Researcher: What surface does this minibinder cover on its target, an SRPBCC family protein from Alphaproteobacteria?

The target sequence is MTTIQKTVRINADIDSVWAKISDTAGISNLIGFLASSVQNGDTRTCTLDQGGELVEKIISVDPKLKRVMYSITKSPLNMEFHAASMQVNETENGSELVWTVDLLPPESVEHMEPMLAGACADMETTLAS

The starting binder is NEKIEELEEAIDQVQFYITMLKYGLYAFEFYAEKAGVPEEERERQRRAYESAIRMFEELLEMLKEELEKAKKESQQ

In silico complex, binder last:
């Protein structure tokens, strides 16, 4: 299995949530394990709270779809492939974020999944605030 | 220096595993509380996470000491 998908229910309107998601340079404000995030053009470098670094490429920010796509290009996991999308949707009671991550090799899933779950837990609050 | 690079890579990987475990525990506690998971089961999982975290933290300190030693030796 090479795909992780999480859905976050957010008690906030879609435009508010999209404003936070589309501000790609500000990702460390949304996710607790990121100590900092710096973006130059389409390259985003995040530092982890416990040490270490992620380098990412922002592939697209689509305001019509309300979707961001990015890829981790350098990390301690040394993945063969990584692509992720953050899709914001309107729901009857607010918004939702559908976060999809595709990985190779399949073994990377068990290492990335706990981090993604924790980020989702943070985002229930940080996307609603 | 190949030795220094290997140690730096190992340190990066161990740091990532520590982050993974700490945030995995955080996520588990967050969702277990919402799901009403019994305290005994929550305590069992918490202890497993904490044990693994301590193991990797000890390994990290050992690797940092080895890196500093290797750097000093390479400057001679």

Modeller: It covers a helical stretch and the neighbouring loops and strand residues, a largely nonpolar patch with acidic side chains at its edges. The binder lies across it with its first helix. All structures and binding outcomes here are computed predictions, and none is an experimental measurement.

Researcher: Call the best design so far the template. What does the swap F30L do to the starting one?

Modeller: Predicted affinity falls sharply. Binder Phe30 rests against target Ala121 and Glu124, whereas leucine only grazes Ala121. Binder Tyr26 and Tyr31 also lose packing, so the ring probably helps seat this end of the helix.

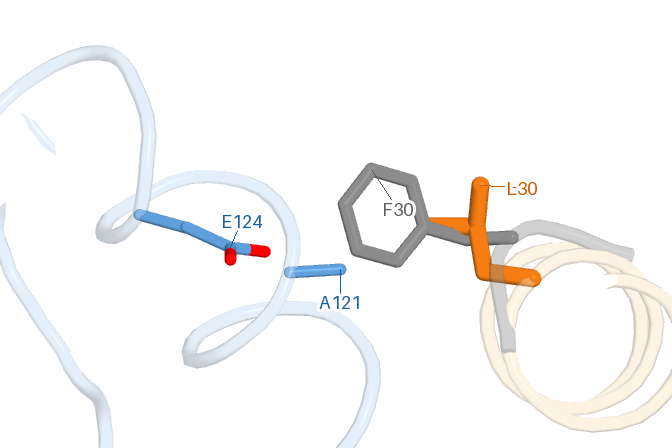
F30L beside target Ala121 and Glu124, with the old side chain gray, the new one orange and target residues blue. In every panel, a dashed line is a polar contact in that particular model; the text follows the consensus of the predictions, so the two can differ.

Researcher: And Q15H?

Modeller: Predicted binding is essentially unchanged, so the template stays. Histidine keeps the glutamine's contact with target Gly51 and adds packing and a backbone hydrogen bond at Gln50, to no evident benefit.

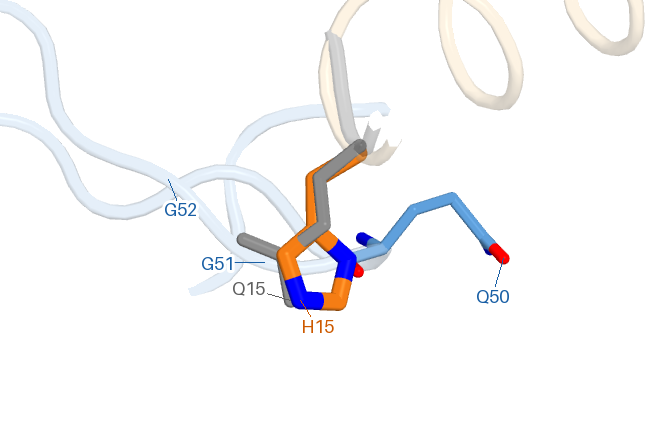
Q15H near target Gln50, Gly51 and Gly52.

Researcher: What about A27V?

Modeller: Predicted binding is greatly reduced. Binder Ala27 sits against target Ala117, and the mutant cannot be placed reliably. A branched side chain may not fit where the two helices meet.

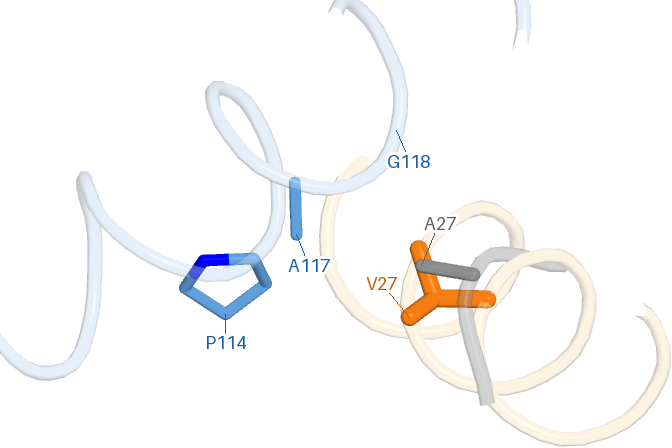
A27V with target Pro114, Ala117 and Gly118.

Researcher: How does T19F fare?

Modeller: Predicted affinity drops steeply. Binder Thr19 touches target Phe33, Gln50 and Met115. Phenylalanine keeps these and reaches Leu48, but binder Asp12 and Ile18 lose their packing, and binder Tyr23 its hydrogen bond to target Gly32. The ring may wedge the surfaces apart.

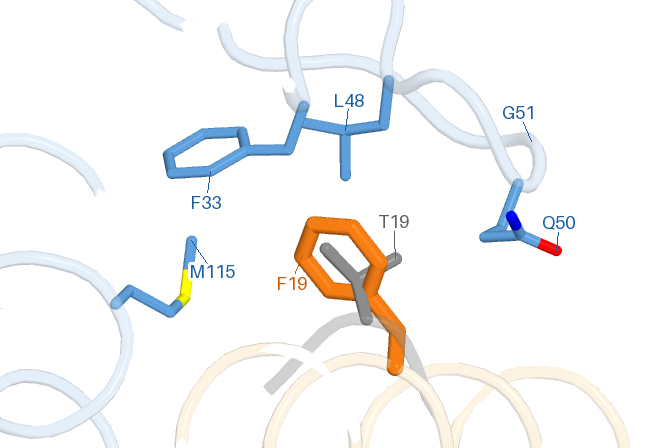
T19F among target Phe33, Leu48, Gln50 and Met115.

Researcher: What happens with Y23K?

Modeller: There is a large fall in predicted affinity. Binder Tyr23 lies against target Gly32, Phe33 and Gly118, hydrogen bonding to the Gly32 backbone and to Asp122. The mutant's placement is uncertain, but a charge may sit poorly beside Phe33.

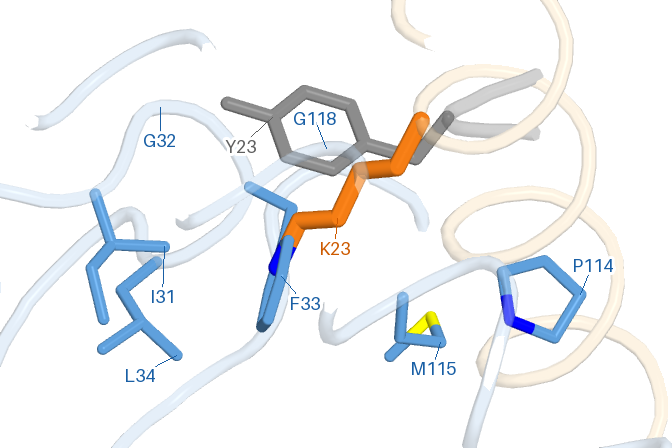
Y23K laid onto the template's pose, near target Gly32, Phe33 and Gly118.

Researcher: And F16Y?

Modeller: Predicted affinity rises, and this mutant becomes the template. The ring still meets target Leu48, Pro76, Leu77 and Met115, and now also touches His111 and hydrogen bonds to its backbone. The added hydroxyl seems to supply a polar anchor while preserving nonpolar packing, although binder Tyr23 loses its bond to target Asp122.

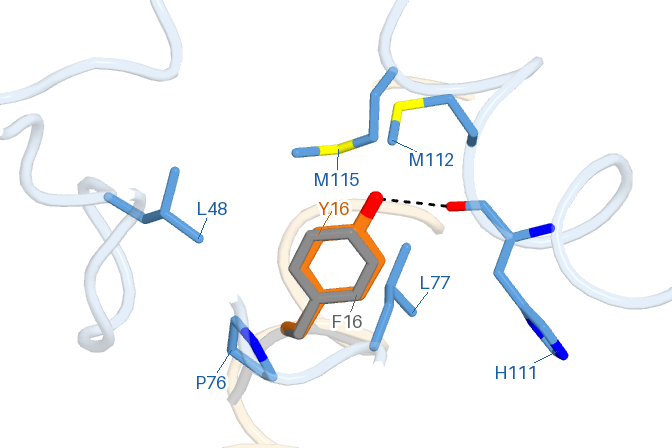
F16Y among target Leu48, Pro76, Leu77, His111 and Met115.

Researcher: What does Y16F+Y26Q do?

Modeller: It leaves predicted binding much reduced. Binder position 16 gives up its bond to target His111. Binder Gln26 still hydrogen bonds to target Asp122 but lacks the tyrosine's packing there and against Gly118 and Ala121. Undoing the earlier gain probably contributes, though the glutamine's effect is not seen alone.

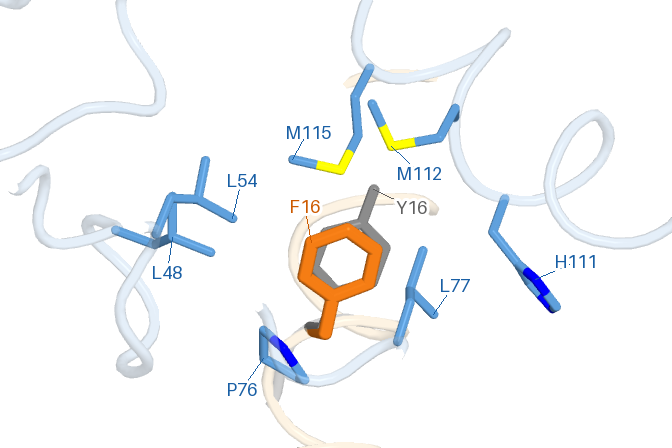
Y16F with target Pro76, Leu77, His111 and Met115.

Researcher: And Y16A?

Modeller: Predicted affinity falls a long way. Alanine retains target Pro76 and Leu77 but cannot reach Leu48, His111 or Met115, and binder Asp12, Ile18 and Thr19 lose contacts too. Removing the ring likely leaves a hollow in the interface.

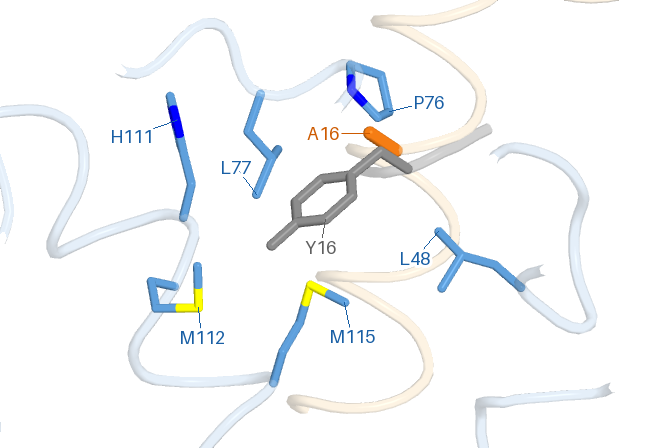
Y16A among target Leu48, Pro76, Leu77, His111 and Met115.

Researcher: How about Q13R+Y23N?

Modeller: Predicted binding is strongly reduced. In the template, binder Gln13 just brushes target Pro76 and Asn78, while binder Tyr23 hydrogen bonds to the backbone of target Gly32 and Phe33. No dependable pose emerges for the mutant, and neither swap can be singled out.

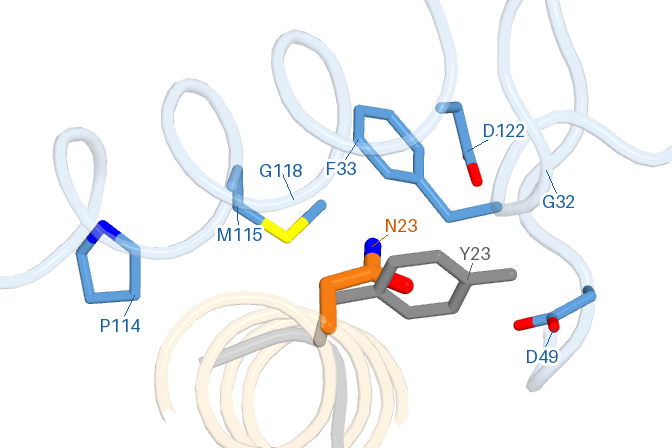
Y23N laid onto the template's pose, near target Gly32, Phe33 and Gly118.

Researcher: What comes of Y16H+K34E?

Modeller: Predicted affinity falls heavily. Binder His16 keeps target Pro76, Leu77 and Met115 but loses Leu48 and His111. Replacing binder Lys34 breaks its salt bridge with target Glu124 and puts a like charge nearby. Either loss could matter.

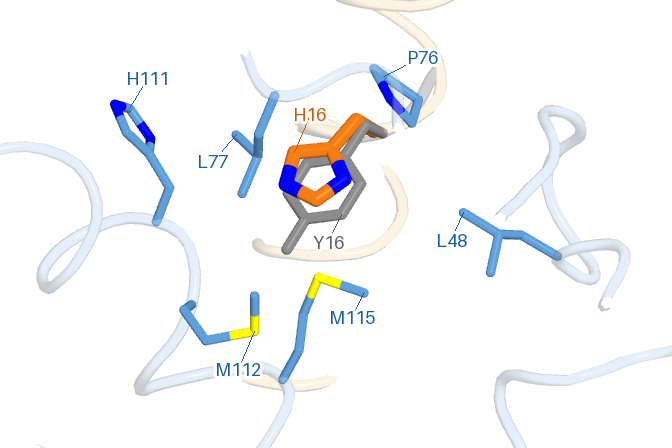
Y16H with target Leu48, Pro76, Leu77, His111 and Met115.

Researcher: And A27L?

Modeller: Predicted binding is severely reduced. As with valine, the alanine's fit against target Ala117 gives way to an uncertain pose, again suggesting too little room.

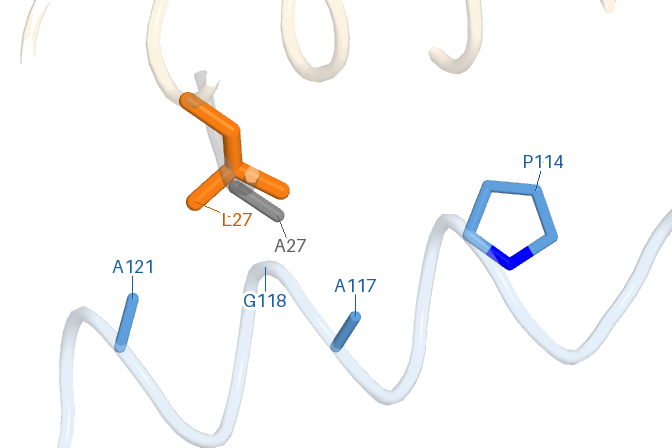
A27L beside target Pro114, Ala117, Gly118 and Ala121.

Researcher: What about Q13L?

Modeller: Predicted binding is improved, and the swap joins F16Y in the template. Where glutamine hardly reaches target Pro76, leucine settles against it. A hydrocarbon side chain plausibly suits the nonpolar proline ring better than an amide does.

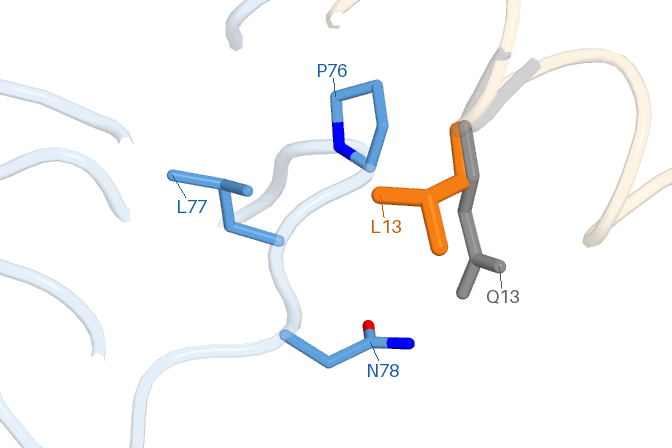
Q13L near target Pro76, Leu77 and Asn78.

Researcher: How does Q15G+F30N fare?

Modeller: Predicted affinity drops sharply. Binder Gly15 scarcely meets target Gly51, and binder Asn30 only skims target Ala121 and Glu124, where the old side chains pack. Hydrogen bonds to target His111 and Gln50 also go, despite some new packing elsewhere. The result fits F30L, but glycine could also loosen the helix.

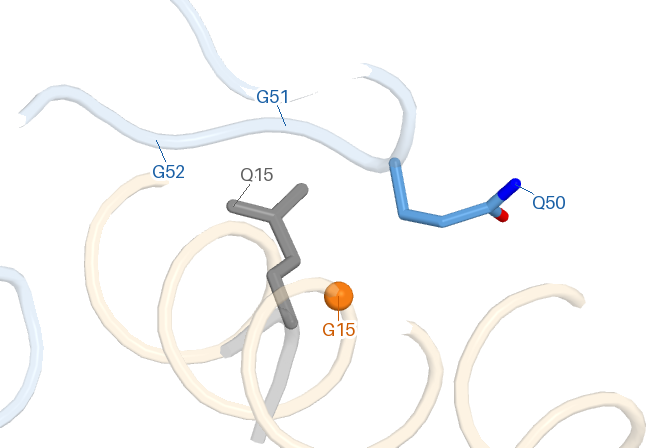
Q15G beside target Gln50, Gly51 and Gly52.

Researcher: And Y23A+Y26K?

Modeller: Predicted affinity rises, so both swaps enter the template. Binder Ala23 still touches target Phe33, without the tyrosine's backbone hydrogen bonds. Binder Lys26 gives up target Gly118 and Ala121 but forms a salt bridge with Asp122 in place of a hydrogen bond. Binder Thr19 gains a bond to target Asp49, while binder Lys22 and Tyr31 lose their hydrogen bonds. Charge pairing and a compact neighbour may offset those losses, but the credit belongs to the pair.

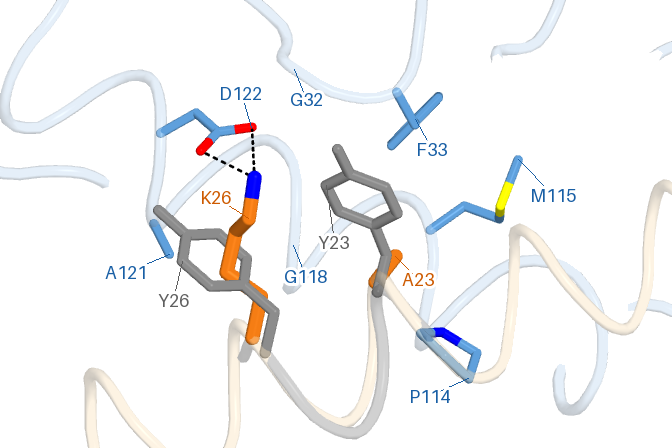
Y23A+Y26K with target Gly32, Phe33, Gly118, Ala121 and Asp122.

Researcher: What does A27G do?

Modeller: Predicted binding stays about the same, and the template keeps alanine. Glycine has little contact with target Ala117, but binder Phe30 and Tyr31 pick up target Val8 and Thr7, respectively. This position apparently tolerates shrinking much better than growing.

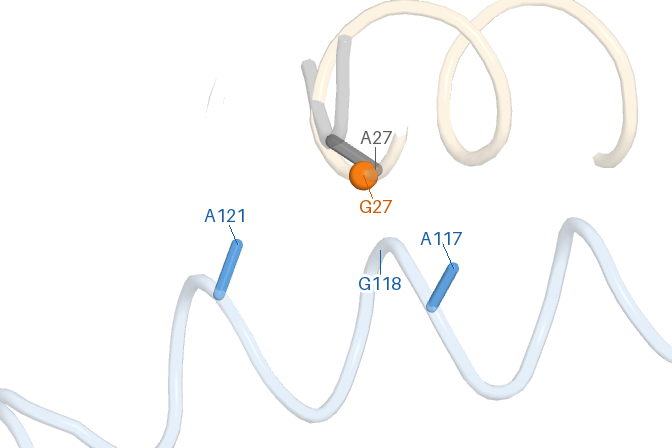
A27G near target Ala117, Gly118 and Ala121.

Researcher: And M20E?

Modeller: Predicted affinity falls steeply. Binder Met20 nestles among target His111, Pro114 and Met115, and the mutant has no trustworthy placement. Burying a carboxylate in that mostly nonpolar spot is probably costly.

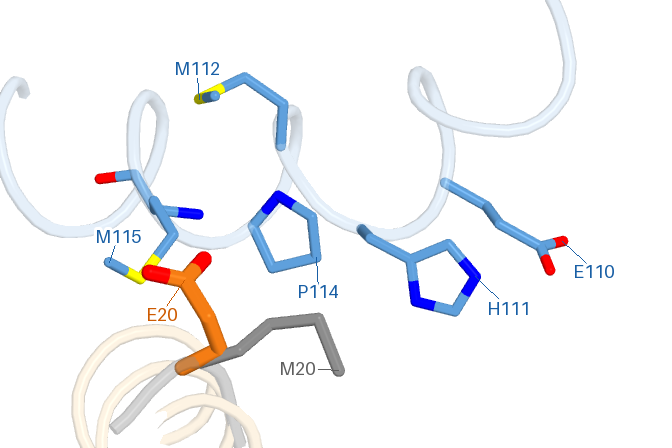
M20E laid onto the template's pose, near target His111, Pro114 and Met115.

Researcher: What about Q15S?

Modeller: Predicted affinity holds roughly level, and the swap is not kept. Serine touches target Gln50 and Gly51, as glutamine does in this template, and adds a hydrogen bond to the Gln50 backbone. As with histidine, that bond brings no clear advantage.

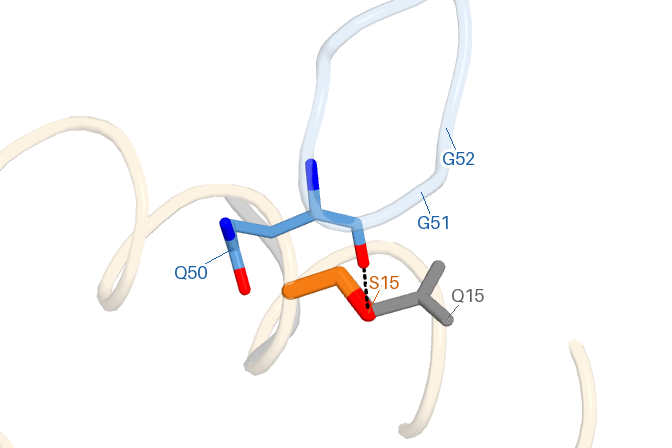
Q15S beside target Gln50, Gly51 and Gly52.

Researcher: How about M55A?

Modeller: Predicted binding is effectively unchanged, so methionine stays. This position is on the binder's second helix, where neither side chain makes lasting contact with the target.

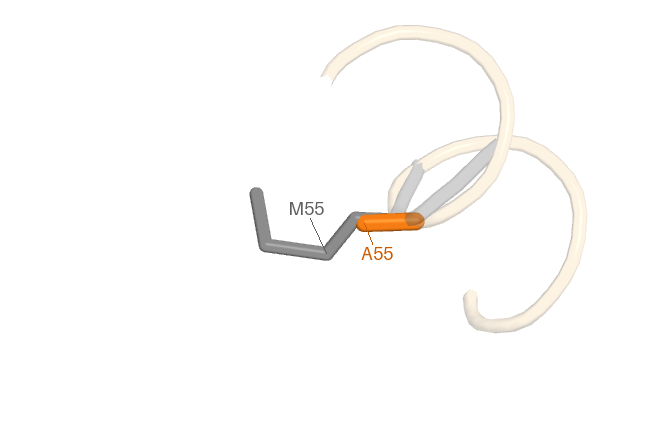
M55A, with no target residue close enough to draw.

Researcher: And M20E+A27G?

Modeller: Predicted binding is greatly reduced. The template's contacts from target His111 to Ala117 give way to an unreliable pose. Since A27G alone changes little and M20E alone is very damaging, the glutamate is the likely cause.

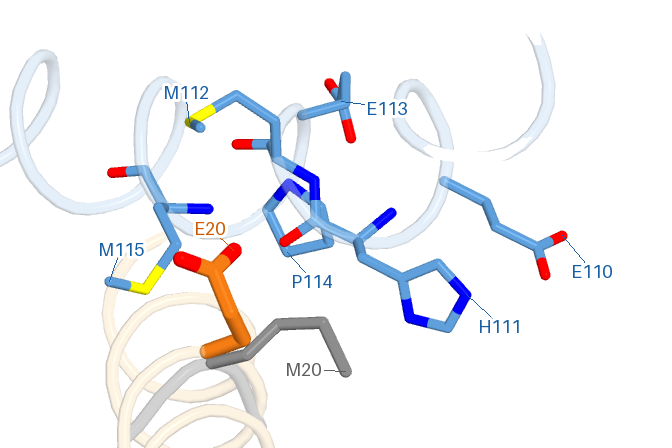
M20E in the double mutant, laid onto the template's pose near target His111, Pro114 and Met115.

Researcher: Which design is best overall?

Modeller: The one carrying Q13L+F16Y+Y23A+Y26K, with a confidently modelled interface and predicted affinity far above the start.

Its sequence is NEKIEELEEAIDLVQYYITMLKAGLKAFEFYAEKAGVPEEERERQRRAYESAIRMFEELLEMLKEELEKAKKESQQ

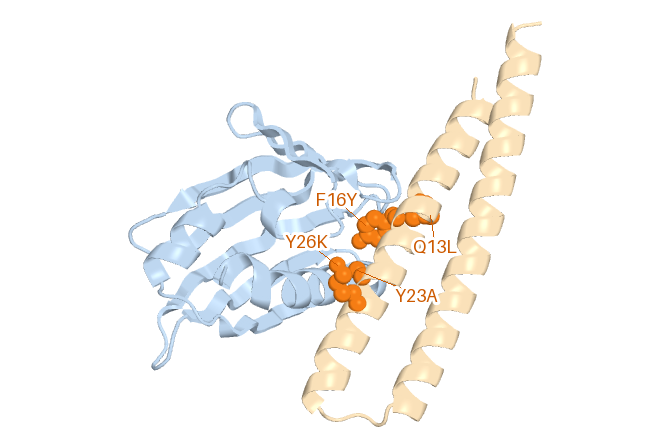
The final complex, with the target pale blue, the binder pale orange and side chains that differ from the start as orange spheres.

Researcher: So what does this target want from a binder?

Modeller: The predictions favor a helix with a nonpolar contact face and positive charges toward one end. Binder Tyr16 spans target Pro76, Leu77 and Met115 while bonding to the His111 backbone. Around it, binder Leu13 covers target Pro76, and binder Met20 covers target Pro114 and Met115. Further along, they favor an aromatic ring at binder position 30, with lysines at 26 and 34 facing target Asp122 and Glu124, though neither lysine's effect is isolated.

Keep binder position 19 compact and position 27 as small as alanine or glycine. Alanine serves at 23, at least alongside Lys26. Avoid bulk at 19 or 27, an acid at 20, lysine at 23, and loss of the ring at 16 or 30. Binder positions 15 and 55 appear to allow more freedom.